Target, a FeoA-like domain protein from Methanomicrobiales: MVPLSLMKTGDKVVVRAIQGTGHLAKTLGQLGIIIGIELTIIQKAKESVIVRIGESRYALGAGAASMVLVEPQI

Starting binder, a nanobody: QVQLVESGGGLVQAGGSLRLSCAASGFISSIYFMAWFRRAPGKEREFVAAINVRRGRTFYTDSVKGRFTISRDHAKNTVSLQMNSLRPEDTAVYYCAADTYDSVTGEWMIYWGQGTRVTVSA

Folding the sequences together gives this model.
């Protein structure tokens, strides 16, 4: 259970919790970022993280990425 | 079920050191990760450090890198957090957490300790 922002490009992770307000959880849930979903880190930039869920890619701001707790599969 | 008991908190002057411990009991074979979180007064709980208990990979929030070290004592099923060069902003209640998978039920579960208070005076 580690912040998504601390993962590396190529890591596969499972969402374990979303910290902060319920508004963030609702916004992320609309993208399919919910507890139990697997995502892959595609790219990291200074202010954002690009993740892949299934065949779709999404950009998360660095702040949102720090509030998503994941379990790294490695 | 997993039970977690923290110890080692206390009062220390800035620049000092403390070592926290978290003893796990119960269904400990289900534990995959152990972590430390902290909650400062008026703030939300934040991630501090984690360790993969099987492979030893460690993770730290940026503000503690180089000062804190998470480690595991395999013989005691204990995870420790060595906190060096403490600052007043490290003042918080520190919580141990364990992320578990029950292969019988197929369920993931996070267990939390009760917390241990760390106060760093200027």
């Amino acid at each position: 259970m580690v912040p998504l922002s601390l993962m590396k490009t190529g890591d596969k992770v499972v969402v374990r919790a979303i910290q902060g307000t319920g508004h963030l959880a609702k916004t992320l849930g609309q993208l399919g970022i919910i507890i139990g979903i697997e995502l892959t880190i595609i790219q990291k930039a200074k202010e954002s993280v690009i993740v892949r869920i299934g065949e779709s890619r999404y950009a998360l701001g660095a702040g949102a990425a720090s509030m998503v707790l994941v379990e790294p599969q490695i | 079920q997993v039970q977690l008991v923290e110890s080692g908190g206390g009062l220390v002057q800035a620049g000092g050191s403390l070592r926290l411990s978290c003893a796990a009991s119960g269904f400990i074979s289900s534990i995959y990760f152990m972590a430390w979180f902290r909650r400062a007064p008026g703030k939300e709980r934040e991630f501090v450090a984690a360790i993969n208990v099987r492979r030893g990979r460690t993770f730290y929030t940026d503000s503690v890198k180089g000062r804190f070290t998470i480690s595991r004592d395999h013989a005691k099923n204990t995870v420790s957090l060595q906190m060096n060069s403490l600052r007043p902003e490290d003042t918080a209640v520190y919580y141990c957490a364990a992320d578990t998978y029950d292969s019988v039920t197929g369920e993931w579960m996070i267990y939390w300790g009760q917390g241990t208070r760390v106060t760093v005076s200027a």

Positions count from 1 along these sequences, not by Kabat or IMGT. Target residues are always marked as such, and all others belong to the binder.

The site brings together the two ends of the target chain. The target's M1, V2, P3, L6 and M7 form a largely hydrophobic surface with its L69, P72 and I74, bordered by its charged K8, D11, R16 and E71. The starting nanobody meets this surface with all three CDR loops and with its framework, where F37 packs on target M1 and L69, and F47 on target V2, P3 and L6.

All structures here are predictions, and designs are ranked by a computational score, not by experiment. Each variant is built on the best design so far and compared with it.

## W108K and I110R

In CDR3, W108 rests against target R16 and E71, and I110 against target M1. With both replaced by positively charged residues, the binder could not be placed confidently on the target, and it ranked far worse than the start. Losing hydrophobic packing while adding positive charge near target R16 is a plausible cause, though the two edits cannot be judged separately.

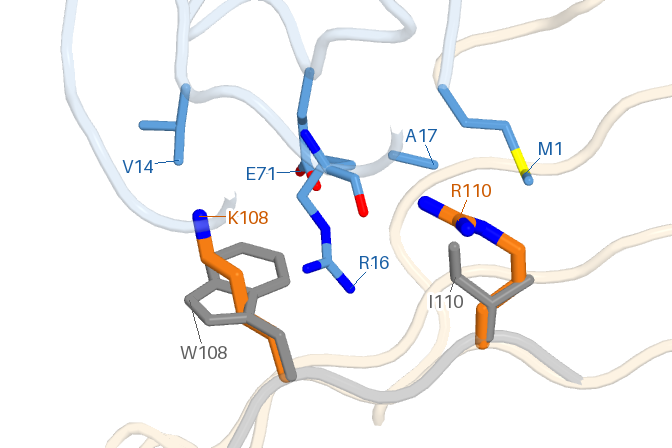
K108 and R110 laid onto the earlier pose by target M1, V14, R16, A17 and E71; in all close-ups, old side chains are gray, new ones orange and target residues blue. Only one of the repeated predictions is pictured each time, with dashes for its possible hydrogen bonds; the text goes by what most predictions agree on, which may be fewer bonds.

## F59L

F59 in CDR2 packs on target V2, M7 and P72. Leucine in its place gave no reliable pose, and the variant ranked far worse. Leucine is hydrophobic too, but it is smaller and lacks a flat ring, so it probably cannot span this patch.

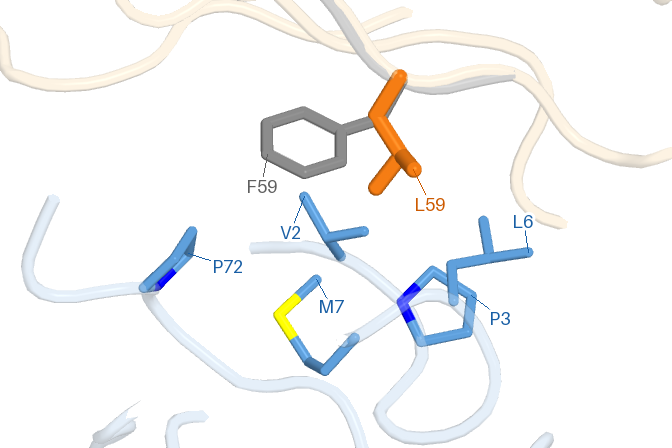
L59 laid onto the earlier pose, with target V2, P3, L6, M7 and P72.

## D99N

D99 in CDR3 touches target M1 and forms a salt bridge with target R16, although it also lies near the like-charged target E71. With asparagine, the predicted placement became uncertain and the design ranked far worse. Asparagine keeps nearly the same shape, which suggests that the negative charge here is worth more than any repulsion it causes.

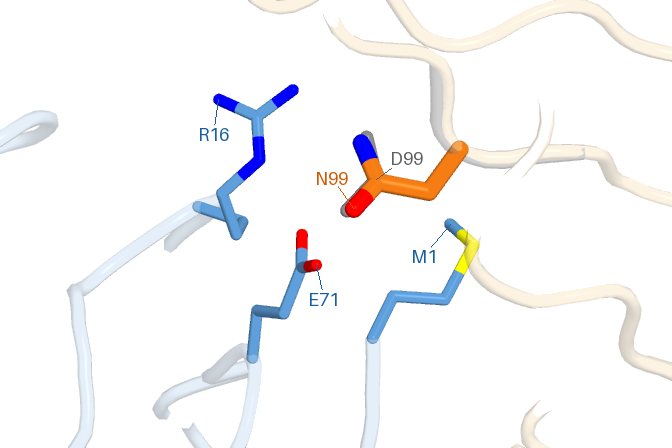
N99 superimposed on the earlier pose, with target M1, R16 and E71.

## R57D

R57 in CDR2 pairs with target D11 while sitting close to the positive target K8. Reversing its charge left no confident arrangement of the complex, and the variant ranked far worse. Aspartate might look like a partner for target K8, but it is much shorter than arginine, gives up the salt bridge and may be repelled by target D11.

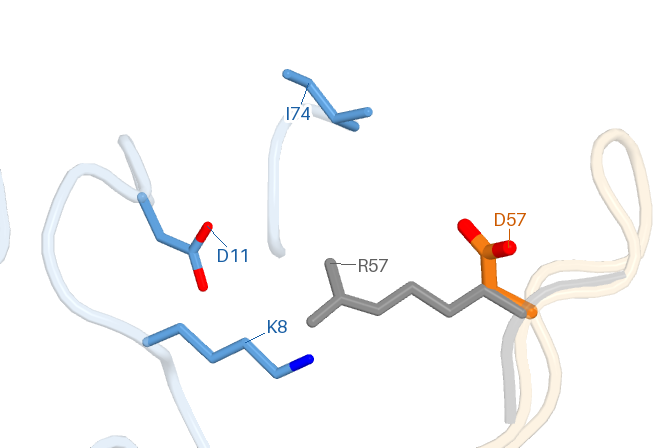
D57 laid onto the earlier pose, with target K8, D11 and I74.

## N52D

N52 in CDR2 makes no consistent contact with the target in the starting design. Aspartate made none either, and the variant ranked about the same, leaving the start in place. A swap of similar size probably matters little where neither residue engages the target.

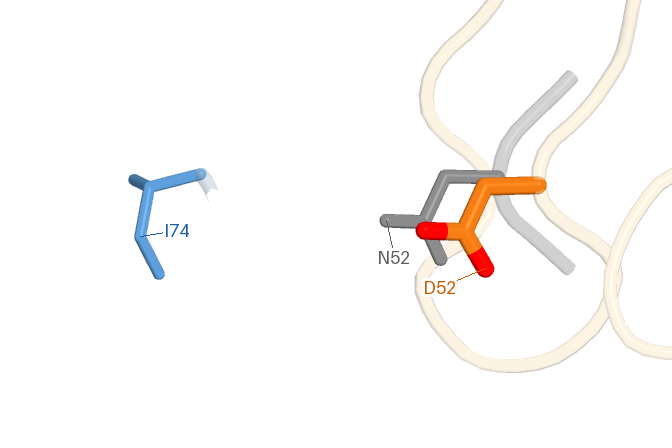
N52D beside target I74.

## A50I and F59I

In CDR2, A50 only grazes target V2, while F59 covers target V2, M7 and P72. Isoleucine at both positions produced no dependable pose and ranked worse. Loss of the ring would fit the F59L result, but the added bulk at position 50 could also contribute.

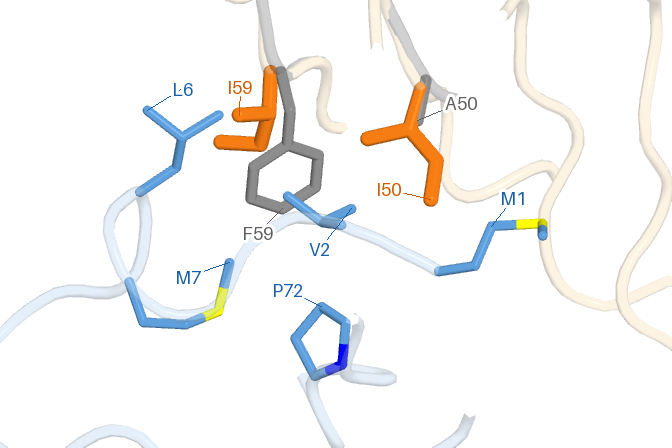
I50 and I59 laid onto the earlier pose, with target M1, V2, L6, M7 and P72.

## D99L

Here D99, which contacts target M1 and pairs with target R16, becomes hydrophobic. The prediction did not settle on a confident pose, and the design ranked far worse. Leucine could in principle pack against methionine, but it offers no polar partner to the charged groups nearby. As with D99N, the missing carboxylate is the likely problem.

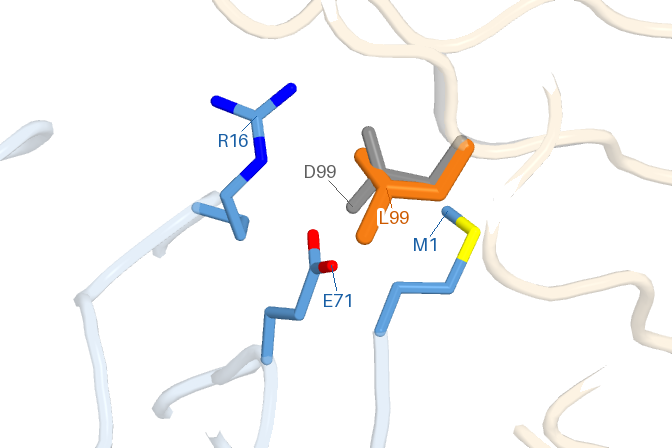
L99 superimposed on the earlier pose, with target M1, R16 and E71.

## I28T and F33E

Both positions are in CDR1, where I28 has no regular target contact and F33 packs on target E71 and P72. T28 likewise stayed out of the interface. E33 packed on target M1 and hydrogen-bonded to its backbone, at the price of lying near the negative target E71. W108 also lost its packing on target E71.

The variant ranked better and became the running best. The new hydrogen bond is an attractive explanation, since target M1 begins the chain as modeled and its amino group would suit a carboxylate. Neither edit was made alone, however, so T28 may share the credit.

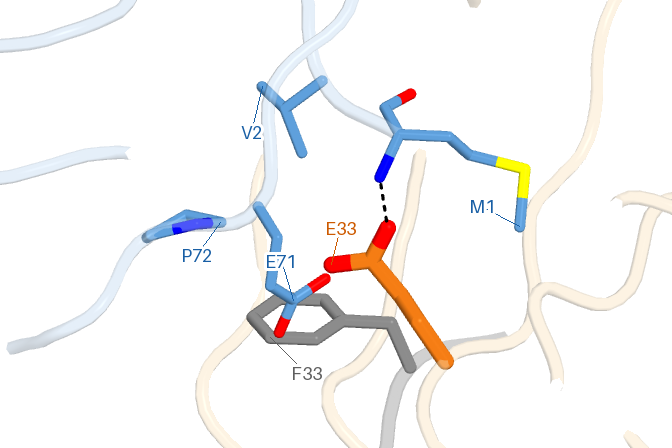
F33E among target M1, V2, E71 and P72.

## E33Y

This edit returns a ring to position 33, removing the glutamate that reaches the backbone of target M1. Y33 packed on target V2, E71 and P72 and hydrogen-bonded to the backbone of target P72, while W108 regained target E71. Even so, the design ranked worse. With T28 held constant, the comparison favors glutamate itself, and suggests that a well-placed polar bond to target M1 can outweigh broader packing.

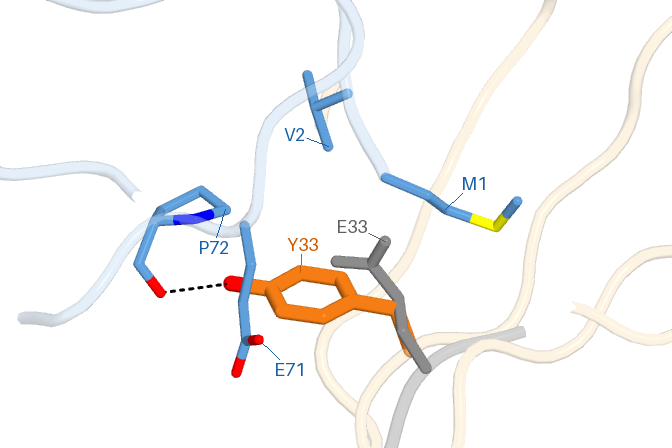
E33Y among target M1, V2, E71 and P72.

## F59W

F59, lying on target V2, M7 and P72, is exchanged for a larger aromatic residue. W59 packed on target V2 and P72, without a steady contact to target M7. It ranked better and became the new best. The contacts alone do not explain the rise, although a broader ring may cover the hydrophobic patch more fully, consistent with the poor showing of leucine.

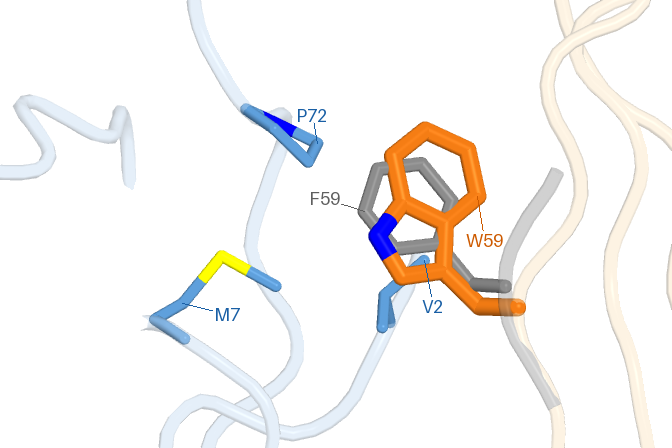
F59W against target V2, M7 and P72.

## R57Y

In the current best design, R57 no longer holds a consistent contact with the target. Tyrosine in its place packed on target I74, but ranked about the same and was not kept. There was apparently little to lose in this pose and little to gain from the added packing. The earlier R57D result may therefore reflect the introduced aspartate as much as the missing arginine.

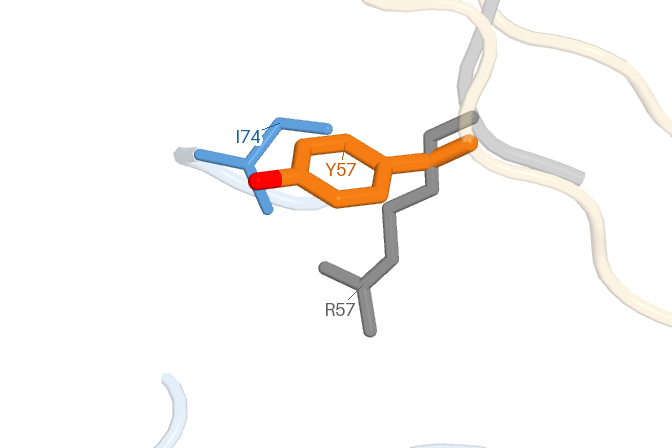
R57Y beside target I74.

## A50F and D99Q

A50 still just brushes target V2, and D99 pairs with target R16 near target E71. Changing them to phenylalanine and glutamine left no trustworthy pose, and the variant ranked far worse. Neutralizing position 99 could be enough, judging by the earlier single edits, but a large ring at position 50 might also crowd the interface.

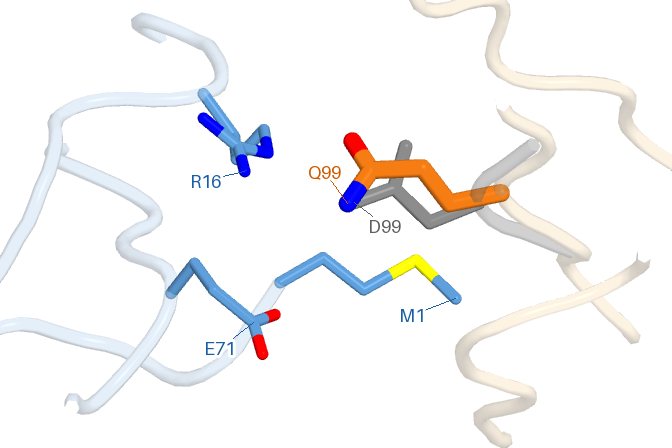
Q99 laid onto the earlier pose, with target M1, R16 and E71.

## A35M and W108Y

A35 in CDR1 sits against target M1, and W108 lies on target R16. With methionine and tyrosine at these positions, the binder could not be docked with confidence and ranked far worse. M35 may take up room that target M1 needs, or the smaller ring may cover target R16 less well. This pair cannot distinguish the two.

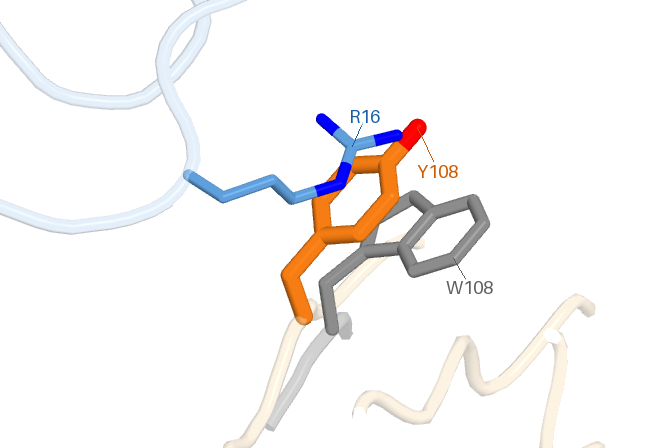
Y108 superimposed on the earlier pose, with target R16.

## R55L

R55 in CDR2 makes only glancing contact with target I74. Leucine had no steady contact at all and ranked about the same, so the best design was unchanged. In this pose the position seems too peripheral for its charge to matter much.

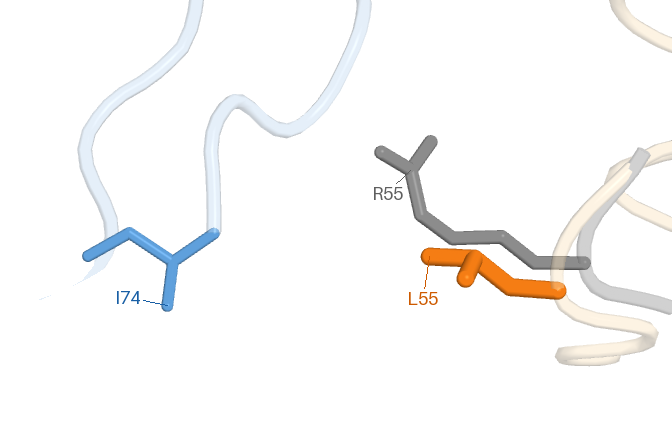
R55L near target I74.

## W108D

W108, packed on target R16, is replaced by a small acidic residue. D108 still touched target R16 but formed no salt bridge with it. Elsewhere, Y32 gained a hydrogen bond to target R16 and packing on target E71, while E33 stopped packing on target M1.

The design ranked worse. A tryptophan ring offers arginine a broad, electron-rich face, and an opposite charge probably cannot replace that without the geometry for pairing.

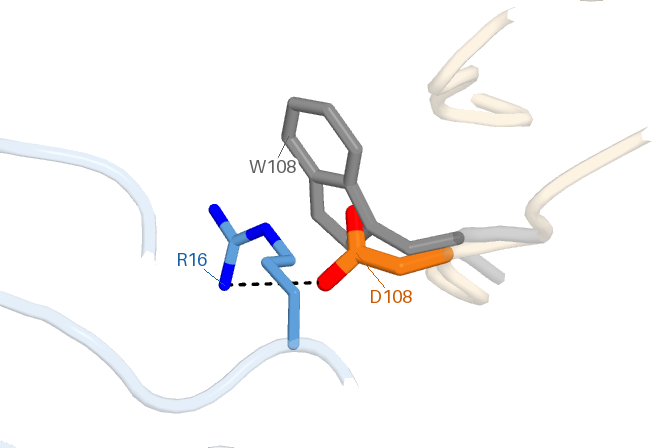
W108D beside target R16.

## I110S

I110 in CDR3 is one of several residues packed around target M1. Serine instead hydrogen-bonded to target R16, and contacts shifted across the interface. Y32 gained hydrogen bonds to the backbone of target P72 and I74, and the backbone of framework residue R45 gained one to target Q19. E33, A35 and A97 ceased to pack on target M1.

The variant ranked far better and took over as best. A small polar side chain probably suits the neighborhood of target R16, and removing bulk may let the whole binder settle into a position where distant hydrogen bonds can form.

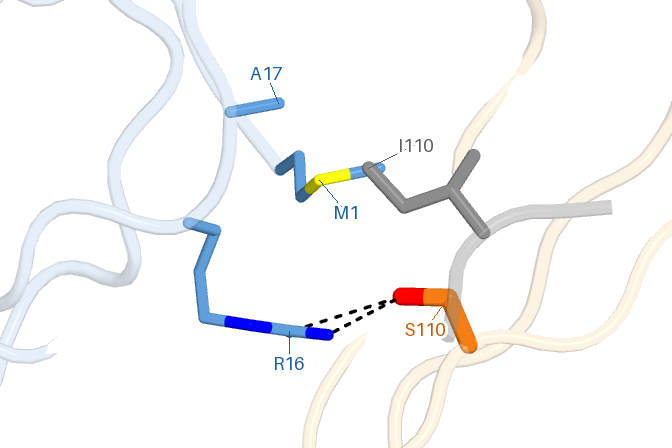
I110S with target M1, R16 and A17.

## E33Y and R57K

E33 hydrogen-bonds to the backbone of target M1, while R57 now pairs with target D11 again and touches target I74. After the edits, Y33 packed on target P72 and bonded to its backbone, and K57 kept only the unfavorable closeness to target K8. The hydrogen bonds from Y32 and the R45 backbone disappeared too.

The design ranked far worse. E33Y had already lowered the rank in an earlier background, and losing the salt bridge may add to that, but their shares here are unknown.

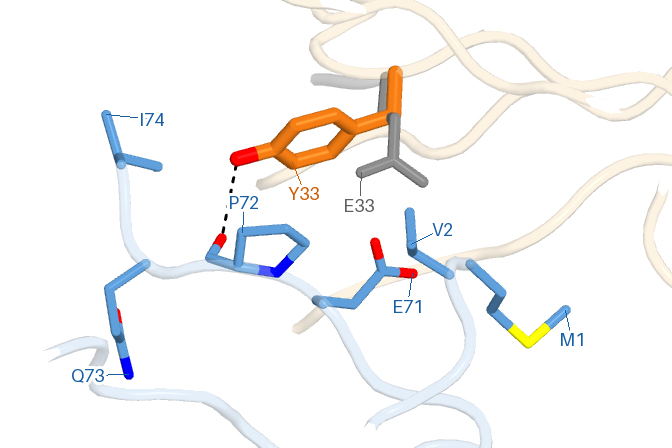
E33Y with target M1, V2, E71, P72, Q73 and I74.

## Y32N

Y32 in CDR1 reaches the backbone of target P72 and I74. Asparagine hydrogen-bonded to target E71 instead, and D99 traded its packing on target E71 for a salt bridge with target R16. The variant ranked far worse. Asparagine is probably too short to hold the end of the target chain, and the replacement contacts do not appear to compensate.

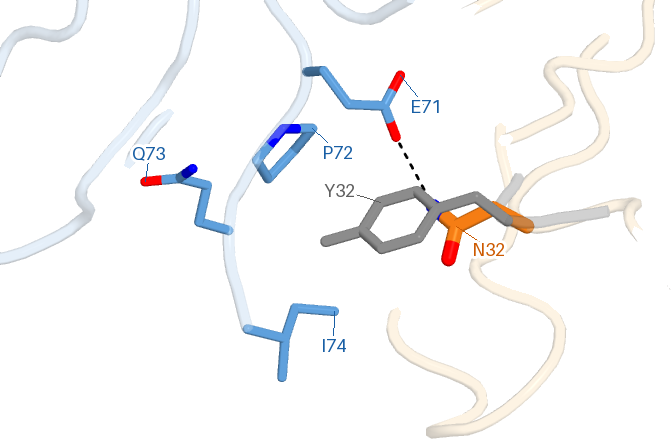
Y32N with target E71, P72, Q73 and I74.

## The best design and what the target favors

The top-ranked design carries I28T, F33E, F59W and I110S. It ranked far better than the start, and its interface is confidently predicted.

Its sequence: QVQLVESGGGLVQAGGSLRLSCAASGFTSSIYEMAWFRRAPGKEREFVAAINVRRGRTWYTDSVKGRFTISRDHAKNTVSLQMNSLRPEDTAVYYCAADTYDSVTGEWMSYWGQGTRVTVSA

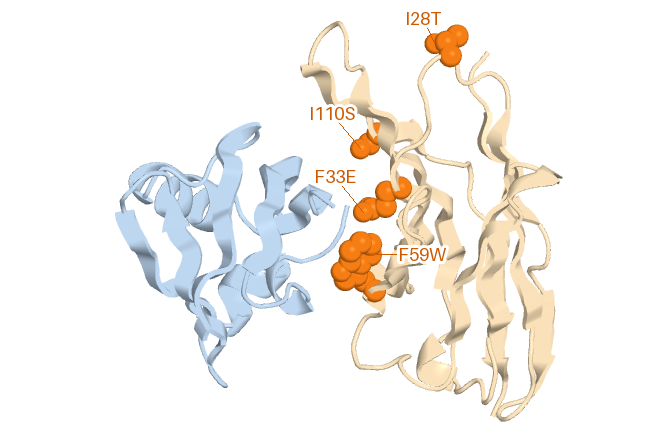
The whole final complex, with the target pale blue, the binder pale orange and side chains that differ from the start as orange spheres.

The predictions favor a binder that holds both ends of the target chain. Target M1 is packed by framework residues F37 and W112, and its backbone is hydrogen-bonded by the acidic E33 and D99, both favored despite the nearby target E71. At the other end, Y32 supplies the reach and hydroxyl group for the backbone of target P72 and I74. The hydrophobic surface between them suits large aromatic rings, with F47 on target V2, P3 and L6, and W59 now on target V2, L6, M7, P72 and I74. The framework positions were never varied, so their importance is inferred from contacts alone.

Around target R16, the preferred combination is a broad ring at position 108 and a small hydrogen-bonding residue at 110. N52, R55 and R57 all touch target I74 in the final design, and R57 pairs with target D11, though each tolerated a substitution in an earlier pose.

The rankings argue against neutralizing D99, shortening Y32, putting tyrosine at 33, replacing the ring at 59 with an aliphatic chain, or placing aspartate at 57 or 108. Bulk at 35 or 50 and positive charge at 108 and 110 also look unfavorable, but were seen only in paired edits.